Designing an antibody against a HicB family antitoxin

A phenylalanine on a helix is the landmark of this site, which also spans a stretch of strands and loops rich in acidic residues. The target is a type II toxin-antitoxin system HicB family antitoxin from Acidobacteriota, possibly a single domain of it, and the binder is an antibody Fv. All structures and binding effects described here are computed, and none has been measured.

Target: MNNLMNYKGFTAKIEFSADDNVFVGRLIGIDDIVMFEAETVEGLNNALQEAVDFHIEVCAKTGKKVKKSYSGKLLFRLPDKLHAAIAEAAARHGKSINEWGREIFETAVKK

Starting design: VH: QVQLVQSGAEVKKPGASVKVSCKAFGYTFTDYGIHWVRQAPGQGLEWVGWITIRSGRTNYAQKFQGRVTMTRDTSISTAYMELSRLRSDDTAVYYCAREDMIKRKLDIWGQGTMVTVSS VL: DIQMTQSPSSVSASVGDRVTIACRASESVDGGVNWYQQRPGKAPQLLIYAIVFLQSGVPSRFSGSGSGTDFTLTINSLQPEDFATYYCQQSFNETWTFGGGTKLEIK

Folding the sequences together gives this model.
């Protein structure tokens, strides 16, 4: 697992530089480069909050839509036969493709 | 009160190296980045690279890869840029500038250091 | 590297005029464009950051706008101290680049 922190629907990847005893954070899942550094966990939290809050303010002032790191939406490109089989399997379980797929993913990521 | 003060003018021959210093005053040096930007006589601004002061990470413009080294000494709040294998077209004023790393802006600039490369 | 193309390269204007300077990026730099003023013989000074934000101490006659690849610095009611060279600069990625500059001269 990469060291991850979350704030207001944004995710930051955290790396530690042992040579300099600092943490370096970067927002992931967005086009913009948003980075920060800190020496402590409290400093990381503060820097993350400042970075995210400024990013949101920039989006508001420029009319750019705020893109959070993970939307909860996934797109798969599948062979037609597999798509049909998934739809049929979900129906047999009395579920939408989304509901059935979510349960499968939840089980798979726990492993 | 917040300021960057650079070392004095340098005259060098082609093939030599130059090391320009940039001393920070009035702020917590390790909370910011330092960029180096040069300007040849009568020309525009050219980005050379940056260093993050706390972690010492660097990134250089492709044009300067292999010839520039940026360092810092946090005990004296000073950043350095060393440019080697100098050519006459390296003649420029070299500025250091402080980066607000959250807002990604260069909000404080040094006075500049003239580096003249002539044979 | 992302190229930043400024236009015009120079402009002549009178005190009180409205001046617009354009900057175009070779690829999208949304959220990462700054503007600097440089008076002759002086270091550059930050005017606008993150496209639209006015740096502390900069007069409100300066404003920035734009998105995607096209960005604009506007100076309303030009003052004598505004005759300088102006640079746009992208900070979108880790390799920063400046535009070629626009020299604003008194007519």
């Amino acid at each position: 697992m990469n060291n991850l922190m979350n704030y207001k629907g944004f995710t930051a990847k955290i790396e530690f530089s042992a040579d300099d005893n600092v943490f370096v954070g970067r927002l992931i899942g967005i086009d913009d480069i948003v980075m920060f550094e800190a020496e402590t966990v409290e400093g990381l939290n503060n820097a993350l909050q400042e970075a995210v809050d400024f990013h949101i303010e920039v989006c508001a002032k420029t009319g750019k839509k705020v893109k959070k790191s993970y939307s909860g939406k996934l797109l798969f490109r599948l062979p037609d036969k597999l798509h049909a089989a998934i739809a049929e399997a979900a129906a047999r379980h009395g579920k939408s493709i989304n509901e059935w797929g979510r349960e499968i993913f939840e089980t798979a990521v726990k492993k | 009160q917040v300021q960057l003060v650079q070392s004095g003018a340098e005259v060098k021959k082609p093939g030599a190296s130059v090391k320009v210093s940039c001393k920070a005053f009035g702020y917590t040096f390790t909370d910011y980045g330092i960029h180096w930007v040069r300007q040849a006589p009568g020309q525009g601004l050219e980005w050379v690279g940056w260093i993050t002061i706390r972690s010492g990470r660097t990134n250089y413009a492709q044009k300067f890869q292999g010839r520039v080294t940026m360092t810092r000494d946090t005990s004296i709040s000073t950043a350095y840029m060393e440019l080697s294998r100098l050519r006459s077209d390296d003649t420029a004023v070299y500025y250091c500038a402080r980066e607000d790393m959250i807002k990604r802006k260069l909000d404080i600039w040094g006075q500049g250091t003239m580096v003249t490369v002539s044979s | 590297d992302i190229q930043m193309t400024q236009s015009p390269s120079s402009v002549s204007a009178s005190v009180g005029d409205r001046v617009t300077i354009a900057c175009r990026a070779s690829e999208s730099v949304d959220g990462g464009v700054n503007w600097y003023q440089q008076r002759p013989g002086k270091a550059p000074q930050l005017l606008i950051y993150a496209i639209v934000f006015l740096q502390s101490g900069v007069p409100s006659r300066f404003s920035g706008s734009g998105s995607g690849t096209d960005f604009t610095l506007t100076i309303n009611s030009l003052q004598p101290e505004d005759f300088a060279t102006y640079y746009c600069q992208q900070s979108f990625n880790e390799t920063w680049t400046f535009g070629g500059g626009t020299k604003l001269e008194i007519k």

Numbering is sequential along each chain and follows no antibody scheme. In the starting model, light-chain residues 49 to 53 lie against the helix carrying target Phe54, Val58 and Lys61. Heavy-chain CDR-H3 reaches the same helix, CDR-H2 faces target Glu37 and Glu39, and light-chain Phe92 rests on target Asp31 and Asp32. Each trial modifies the best design so far, the incumbent, and is compared with it.

Trial 1, heavy-chain K103I, scores below the starting design. The lysine lies against target Phe54, whereas the isoleucine variant cannot be placed with confidence. A hydrophobic side chain might seem a natural partner for that ring, but there are no reliable contacts to explain the result.

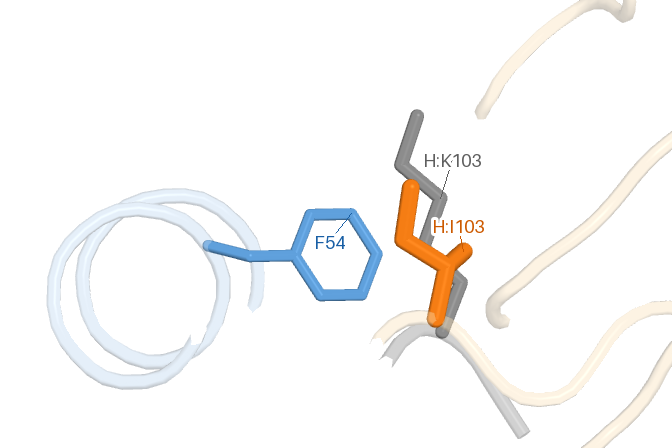
Heavy-chain K103I beside target Phe54, with the old side chain in gray, the new in orange and the target in blue. Each close-up shows one of several predicted models, with close polar atoms joined by dashes; the text goes by what most predictions agree on, which may be fewer bonds.

Trial 2 combines heavy-chain T30K/K103R with light-chain G31S, and the modelled interface improves. Heavy-chain Lys30 gains a salt bridge to target Glu39, and heavy-chain Arg103 bridges to target Glu50 while staying against Phe54. Light-chain Ser31, like the glycine, only grazes target Val58. The new charge pairs plausibly outweigh hydrogen bonds lost to target Glu37 and Ile33, though no substitution is isolated. All three are carried forward.

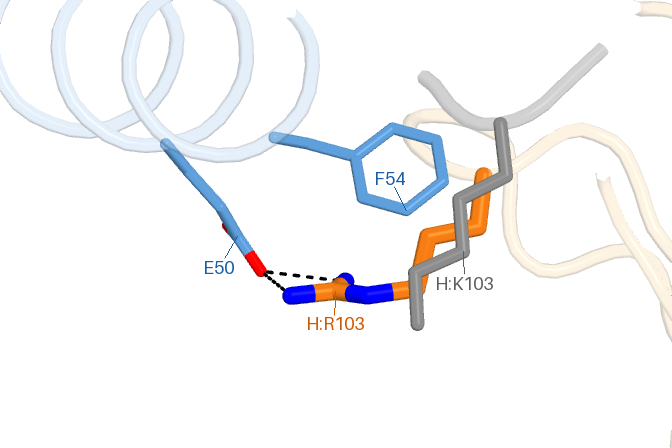
Heavy-chain K103R with target Glu50 and Phe54.

In trial 3, light-chain F53W scores far below the incumbent. This CDR-L2 phenylalanine touches target Phe54, Glu57, Val58 and Lys61, and tryptophan loses Val58. The larger ring probably fits the helix surface poorly, despite contacts gained elsewhere.

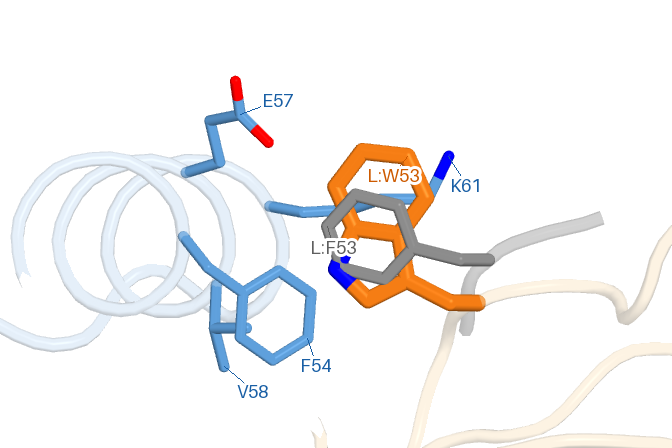
Light-chain F53W with target Phe54, Glu57, Val58 and Lys61.

With heavy-chain R54Y/S55A and light-chain S31F in trial 4, the modelled interface deteriorates. Tyrosine still touches target Glu39 but cannot replace the arginine's salt bridge, while alanine keeps the serine's contact with target Asp20. The phenylalanine adds packing against target Val58, Thr62 and Lys64. The lost charge pair is one likely cost.

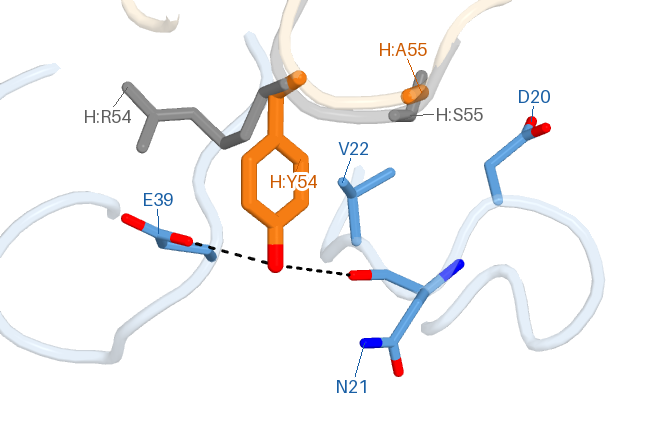
Heavy-chain R54Y/S55A near target Asp20, Val22 and Glu39.

Trial 5, light-chain D30G, scores above the incumbent. The CDR-L1 aspartate sits close to target Asp32, placing two negative charges together. Glycine hardly touches that residue, so the gain probably comes from relieving repulsion. The substitution is kept.

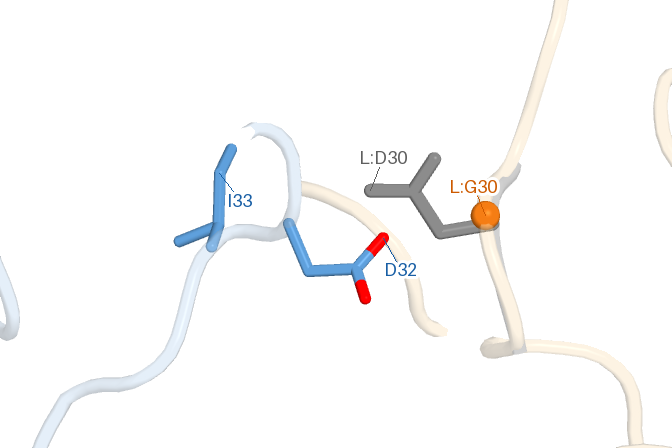
Light-chain D30G beside target Asp32 and Ile33.

Trial 6 pairs heavy-chain I102T with light-chain F92L and scores below the incumbent. The isoleucine covers target Glu50 and Ala51, but the smaller, polar threonine reaches only Glu50, and neighbouring heavy-chain Arg103 loses its salt bridge. Leucine preserves the contact with target Ile33, so suspicion falls on the CDR-H3 change, without proof.

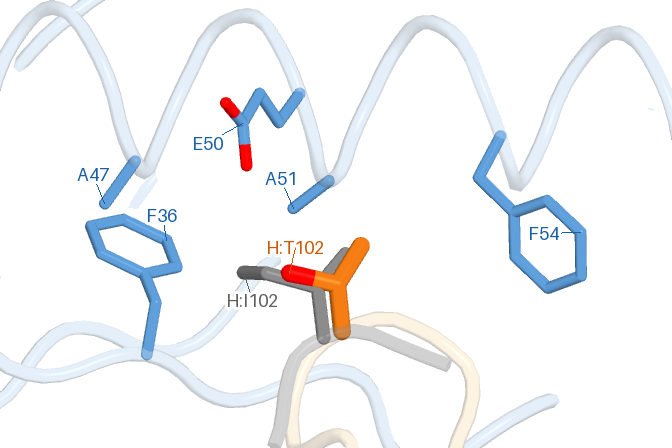
Heavy-chain I102T among target Phe36, Ala47, Glu50, Ala51 and Phe54.

In trial 7, heavy-chain R57K/R103K joins light-chain A50D, and the modelled interface deteriorates sharply. In the incumbent, the arginines bridge to target Asp20 and Glu50 respectively, and the alanine touches target Phe54. The variant has no dependable bound structure, so a penalty for pressing a carboxylate against that ring is only a conjecture.

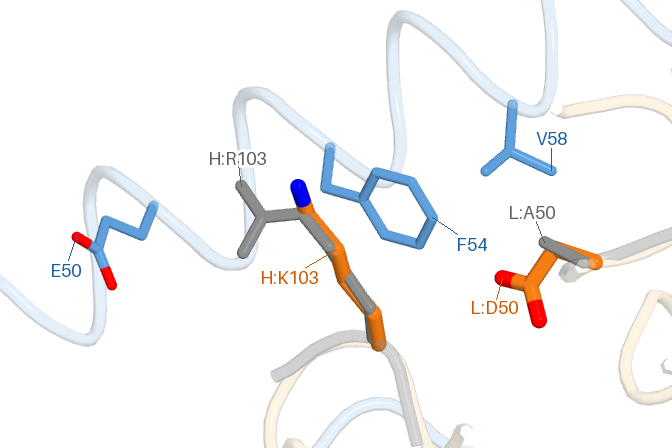
Light-chain A50D and heavy-chain R103K with target Glu50, Phe54 and Val58.

Trial 8, heavy-chain S55R/R103Q with light-chain F53Y, scores far below the incumbent. The new arginine forms a salt bridge with target Asp20, and tyrosine keeps the ring's packing while hydrogen bonding to the backbone of target Glu57 and Val58. Glutamine stays on target Phe54 but loses the bridge to Glu50. That loss may dominate, or the added polar contacts may not repay the cost of shedding water.

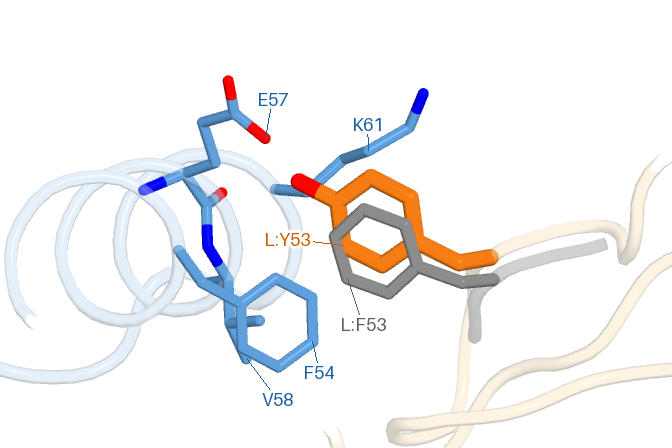
Light-chain F53Y against target Phe54, Glu57, Val58 and Lys61.

Light-chain F92Y/N93T, in trial 9, scores about level with the incumbent, which stays. Tyrosine rests on target Ile33 as phenylalanine does, and light-chain position 93 makes no lasting contact in either form.

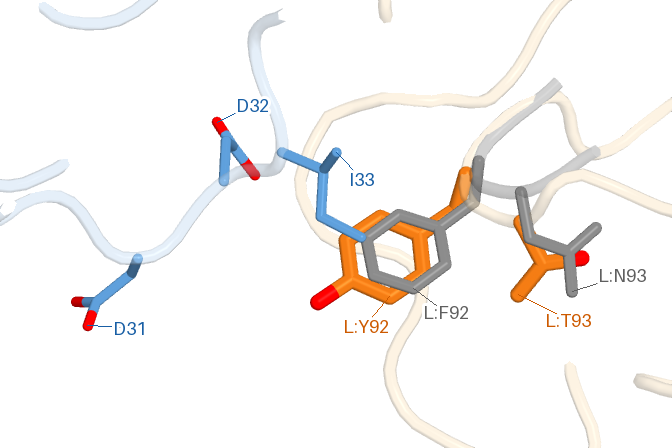
Light-chain F92Y/N93T near target Asp31, Asp32 and Ile33.

Trial 10 makes heavy-chain R57K alone, and the modelled interface is about as good as before. Lysine gives up the salt bridge to target Asp20, which therefore seems dispensable. This suggests that trial 7 suffers mainly from its other substitutions. The incumbent keeps arginine.

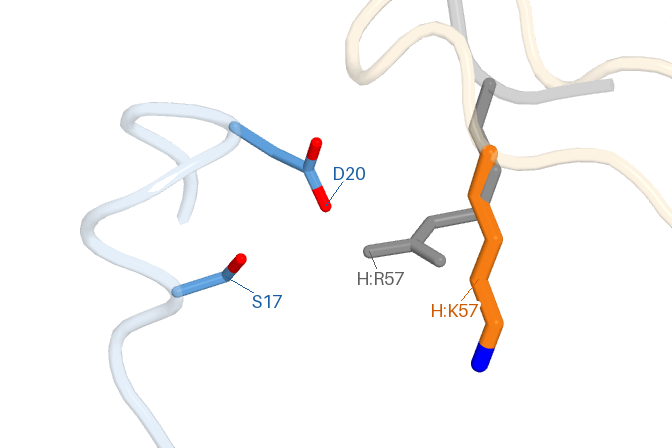
Heavy-chain R57K near target Ser17 and Asp20.

Trial 11 brings heavy-chain R104W and light-chain G30N, and the modelled interface deteriorates greatly. Tryptophan, like arginine, only brushes target Ile33, and asparagine makes glancing contact with target Asp31, Asp32 and Lys64. These small differences do not explain so large a drop.

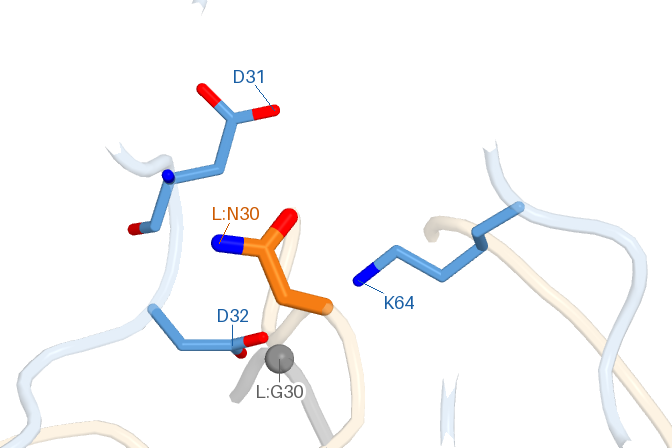
Light-chain G30N with target Asp31, Asp32 and Lys64.

In trial 12, heavy-chain R57Q with light-chain V52W/F53I scores far below the incumbent. Glutamine drops the apparently dispensable bridge to target Asp20, and tryptophan touches target Lys61 and Thr62 just as valine does. Isoleucine keeps only target Phe54, abandoning Glu57, Val58 and Lys61, and light-chain Ala50 also loses its contact. Reduced coverage of the helix is the likeliest cause.

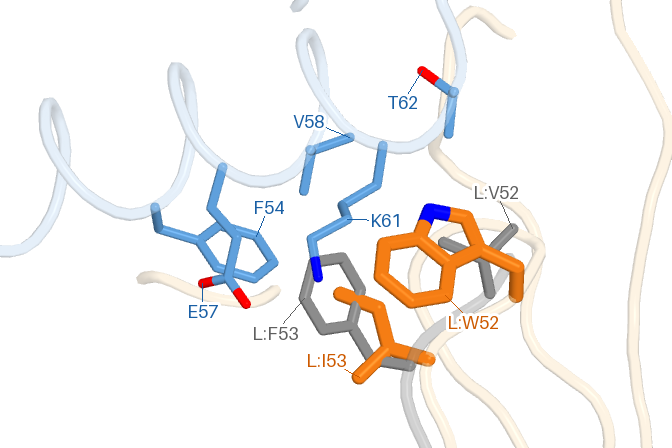
Light-chain V52W/F53I along target Phe54, Glu57, Val58, Lys61 and Thr62.

The modelled interface deteriorates steeply under heavy-chain R103P, which is trial 13. Proline still touches target Phe54 but cannot pair with Glu50. This supports a role for the salt bridge, although proline may also distort the loop backbone.

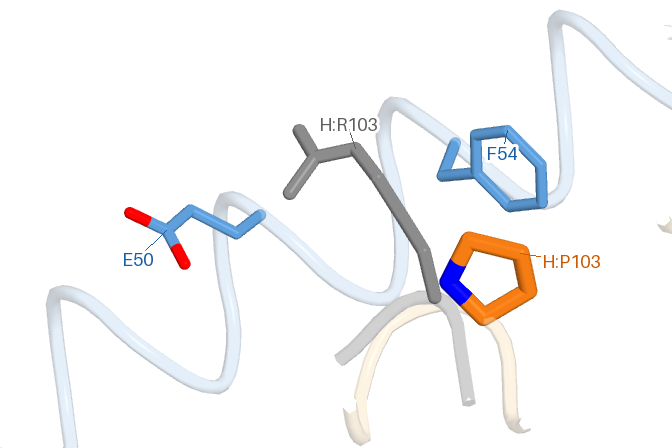
Heavy-chain R103P with target Glu50 and Phe54.

Trial 14, heavy-chain R54K/I102K/R104M, scores far below the incumbent. Heavy-chain Lys54 loses both the contact with target Val22 and the bridge to Glu39, despite retaining a positive charge. Heavy-chain Lys102 leaves target Ala51 and takes over the Glu50 bridge from heavy-chain Arg103, while methionine merely skims target Ile33, as arginine does. Relocating one charge pair apparently cannot offset the losses.

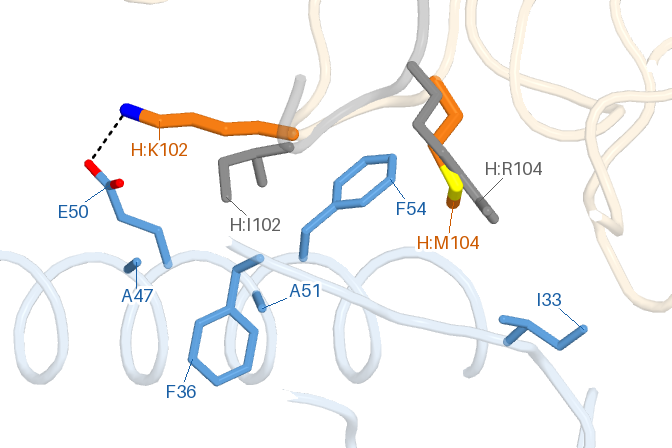
Heavy-chain I102K/R104M with target Ile33, Glu50, Ala51 and Phe54.

Heavy-chain R104G and light-chain S31L make up trial 15, which scores below the incumbent. Glycine loses a faint contact with target Ile33. Leucine adds packing against target Asp32, Val58, Thr62 and Lys64, and its backbone hydrogen bonds to Asp32. The contacts leave the decline unexplained, but as in trial 4, added bulk here comes with no net gain.

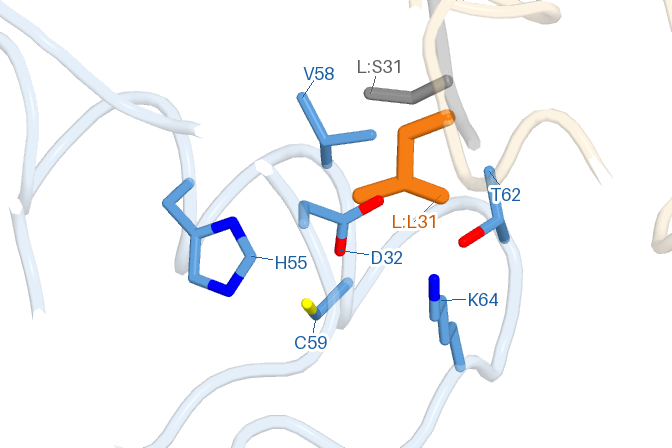
Light-chain S31L among target Asp32, Val58, Thr62 and Lys64.

Trial 16 introduces light-chain V29I/F92H, and the modelled interface improves greatly. Where phenylalanine simply leans on target Ile33, histidine hydrogen bonds to target Asp32 and pairs backbone to backbone with Ile33. The new isoleucine just reaches target Lys64, and heavy-chain Thr52 regains its hydrogen bond to target Glu37. A polar ring plausibly suits this acidic loop, though the isoleucine may contribute by shaping CDR-L1. Both substitutions are kept.

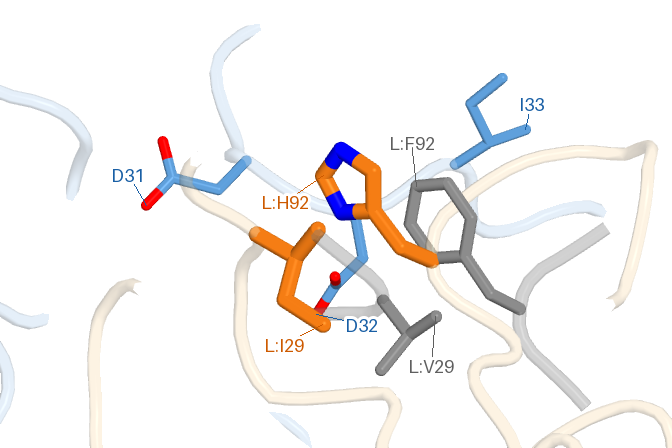
Light-chain V29I/F92H beside target Asp31, Asp32 and Ile33.

Trial 17, heavy-chain S55P with light-chain G30L/V52D, scores far below the incumbent. Beforehand, the serine hydrogen bonds to target Glu37, the glycine backbone bonds to target Asp32 and Lys64, and the valine lies against target Lys61 and Thr62. Any of these could be disrupted, but the variant's placement is too uncertain to say which.

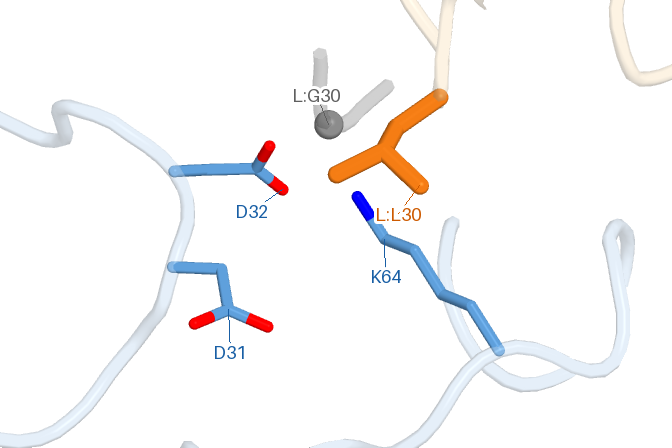
Light-chain G30L with target Asp31, Asp32 and Lys64.

The best design is the one from trial 16, carrying heavy-chain T30K/K103R and light-chain V29I/D30G/G31S/F92H. It scores far above the start, and its interface is predicted with confidence.

Final design: VH: QVQLVQSGAEVKKPGASVKVSCKAFGYTFKDYGIHWVRQAPGQGLEWVGWITIRSGRTNYAQKFQGRVTMTRDTSISTAYMELSRLRSDDTAVYYCAREDMIRRKLDIWGQGTMVTVSS VL: DIQMTQSPSSVSASVGDRVTIACRASESIGSGVNWYQQRPGKAPQLLIYAIVFLQSGVPSRFSGSGSGTDFTLTINSLQPEDFATYYCQQSHNETWTFGGGTKLEIK

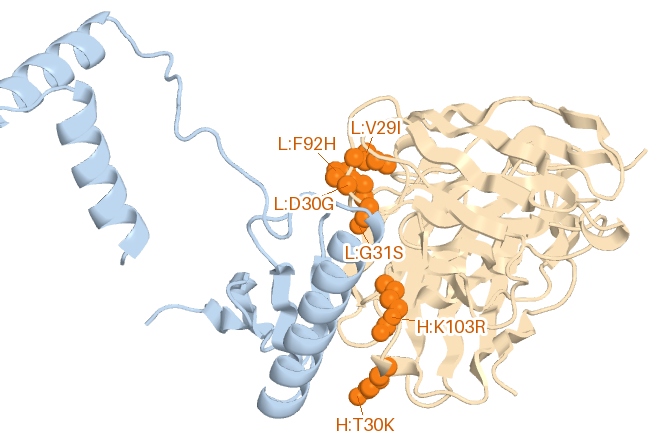
The final complex, with the target pale blue, the binder pale orange and side chains that differ from the start as orange spheres.

The predictions favor positive charge facing the target's glutamates: heavy-chain Arg103 at target Glu50 and Phe54, and heavy-chain Lys30 and Arg54 at target Glu39. Small hydroxyl side chains at heavy-chain 52 and 55 supply hydrogen bonds to target Glu37. Along the helix they favor closely fitted hydrophobic residues, notably light-chain Phe53, supported by light-chain Ala50 and Val52 and heavy-chain Ile102. Around target Asp32 they favor small or polar partners, namely light-chain Gly30, Ser31 and His92, with heavy-chain Arg104 adding a salt bridge in the final model.

Single substitutions argue against aspartate at light-chain 30, tryptophan at light-chain 53, and isoleucine or proline at heavy-chain 103. Less certainly, because the evidence comes from combined changes, the predictions also discourage acidic residues in CDR-L2, bulk at light-chain 30 and 31, and replacing heavy-chain Arg54, Ile102 or Arg104.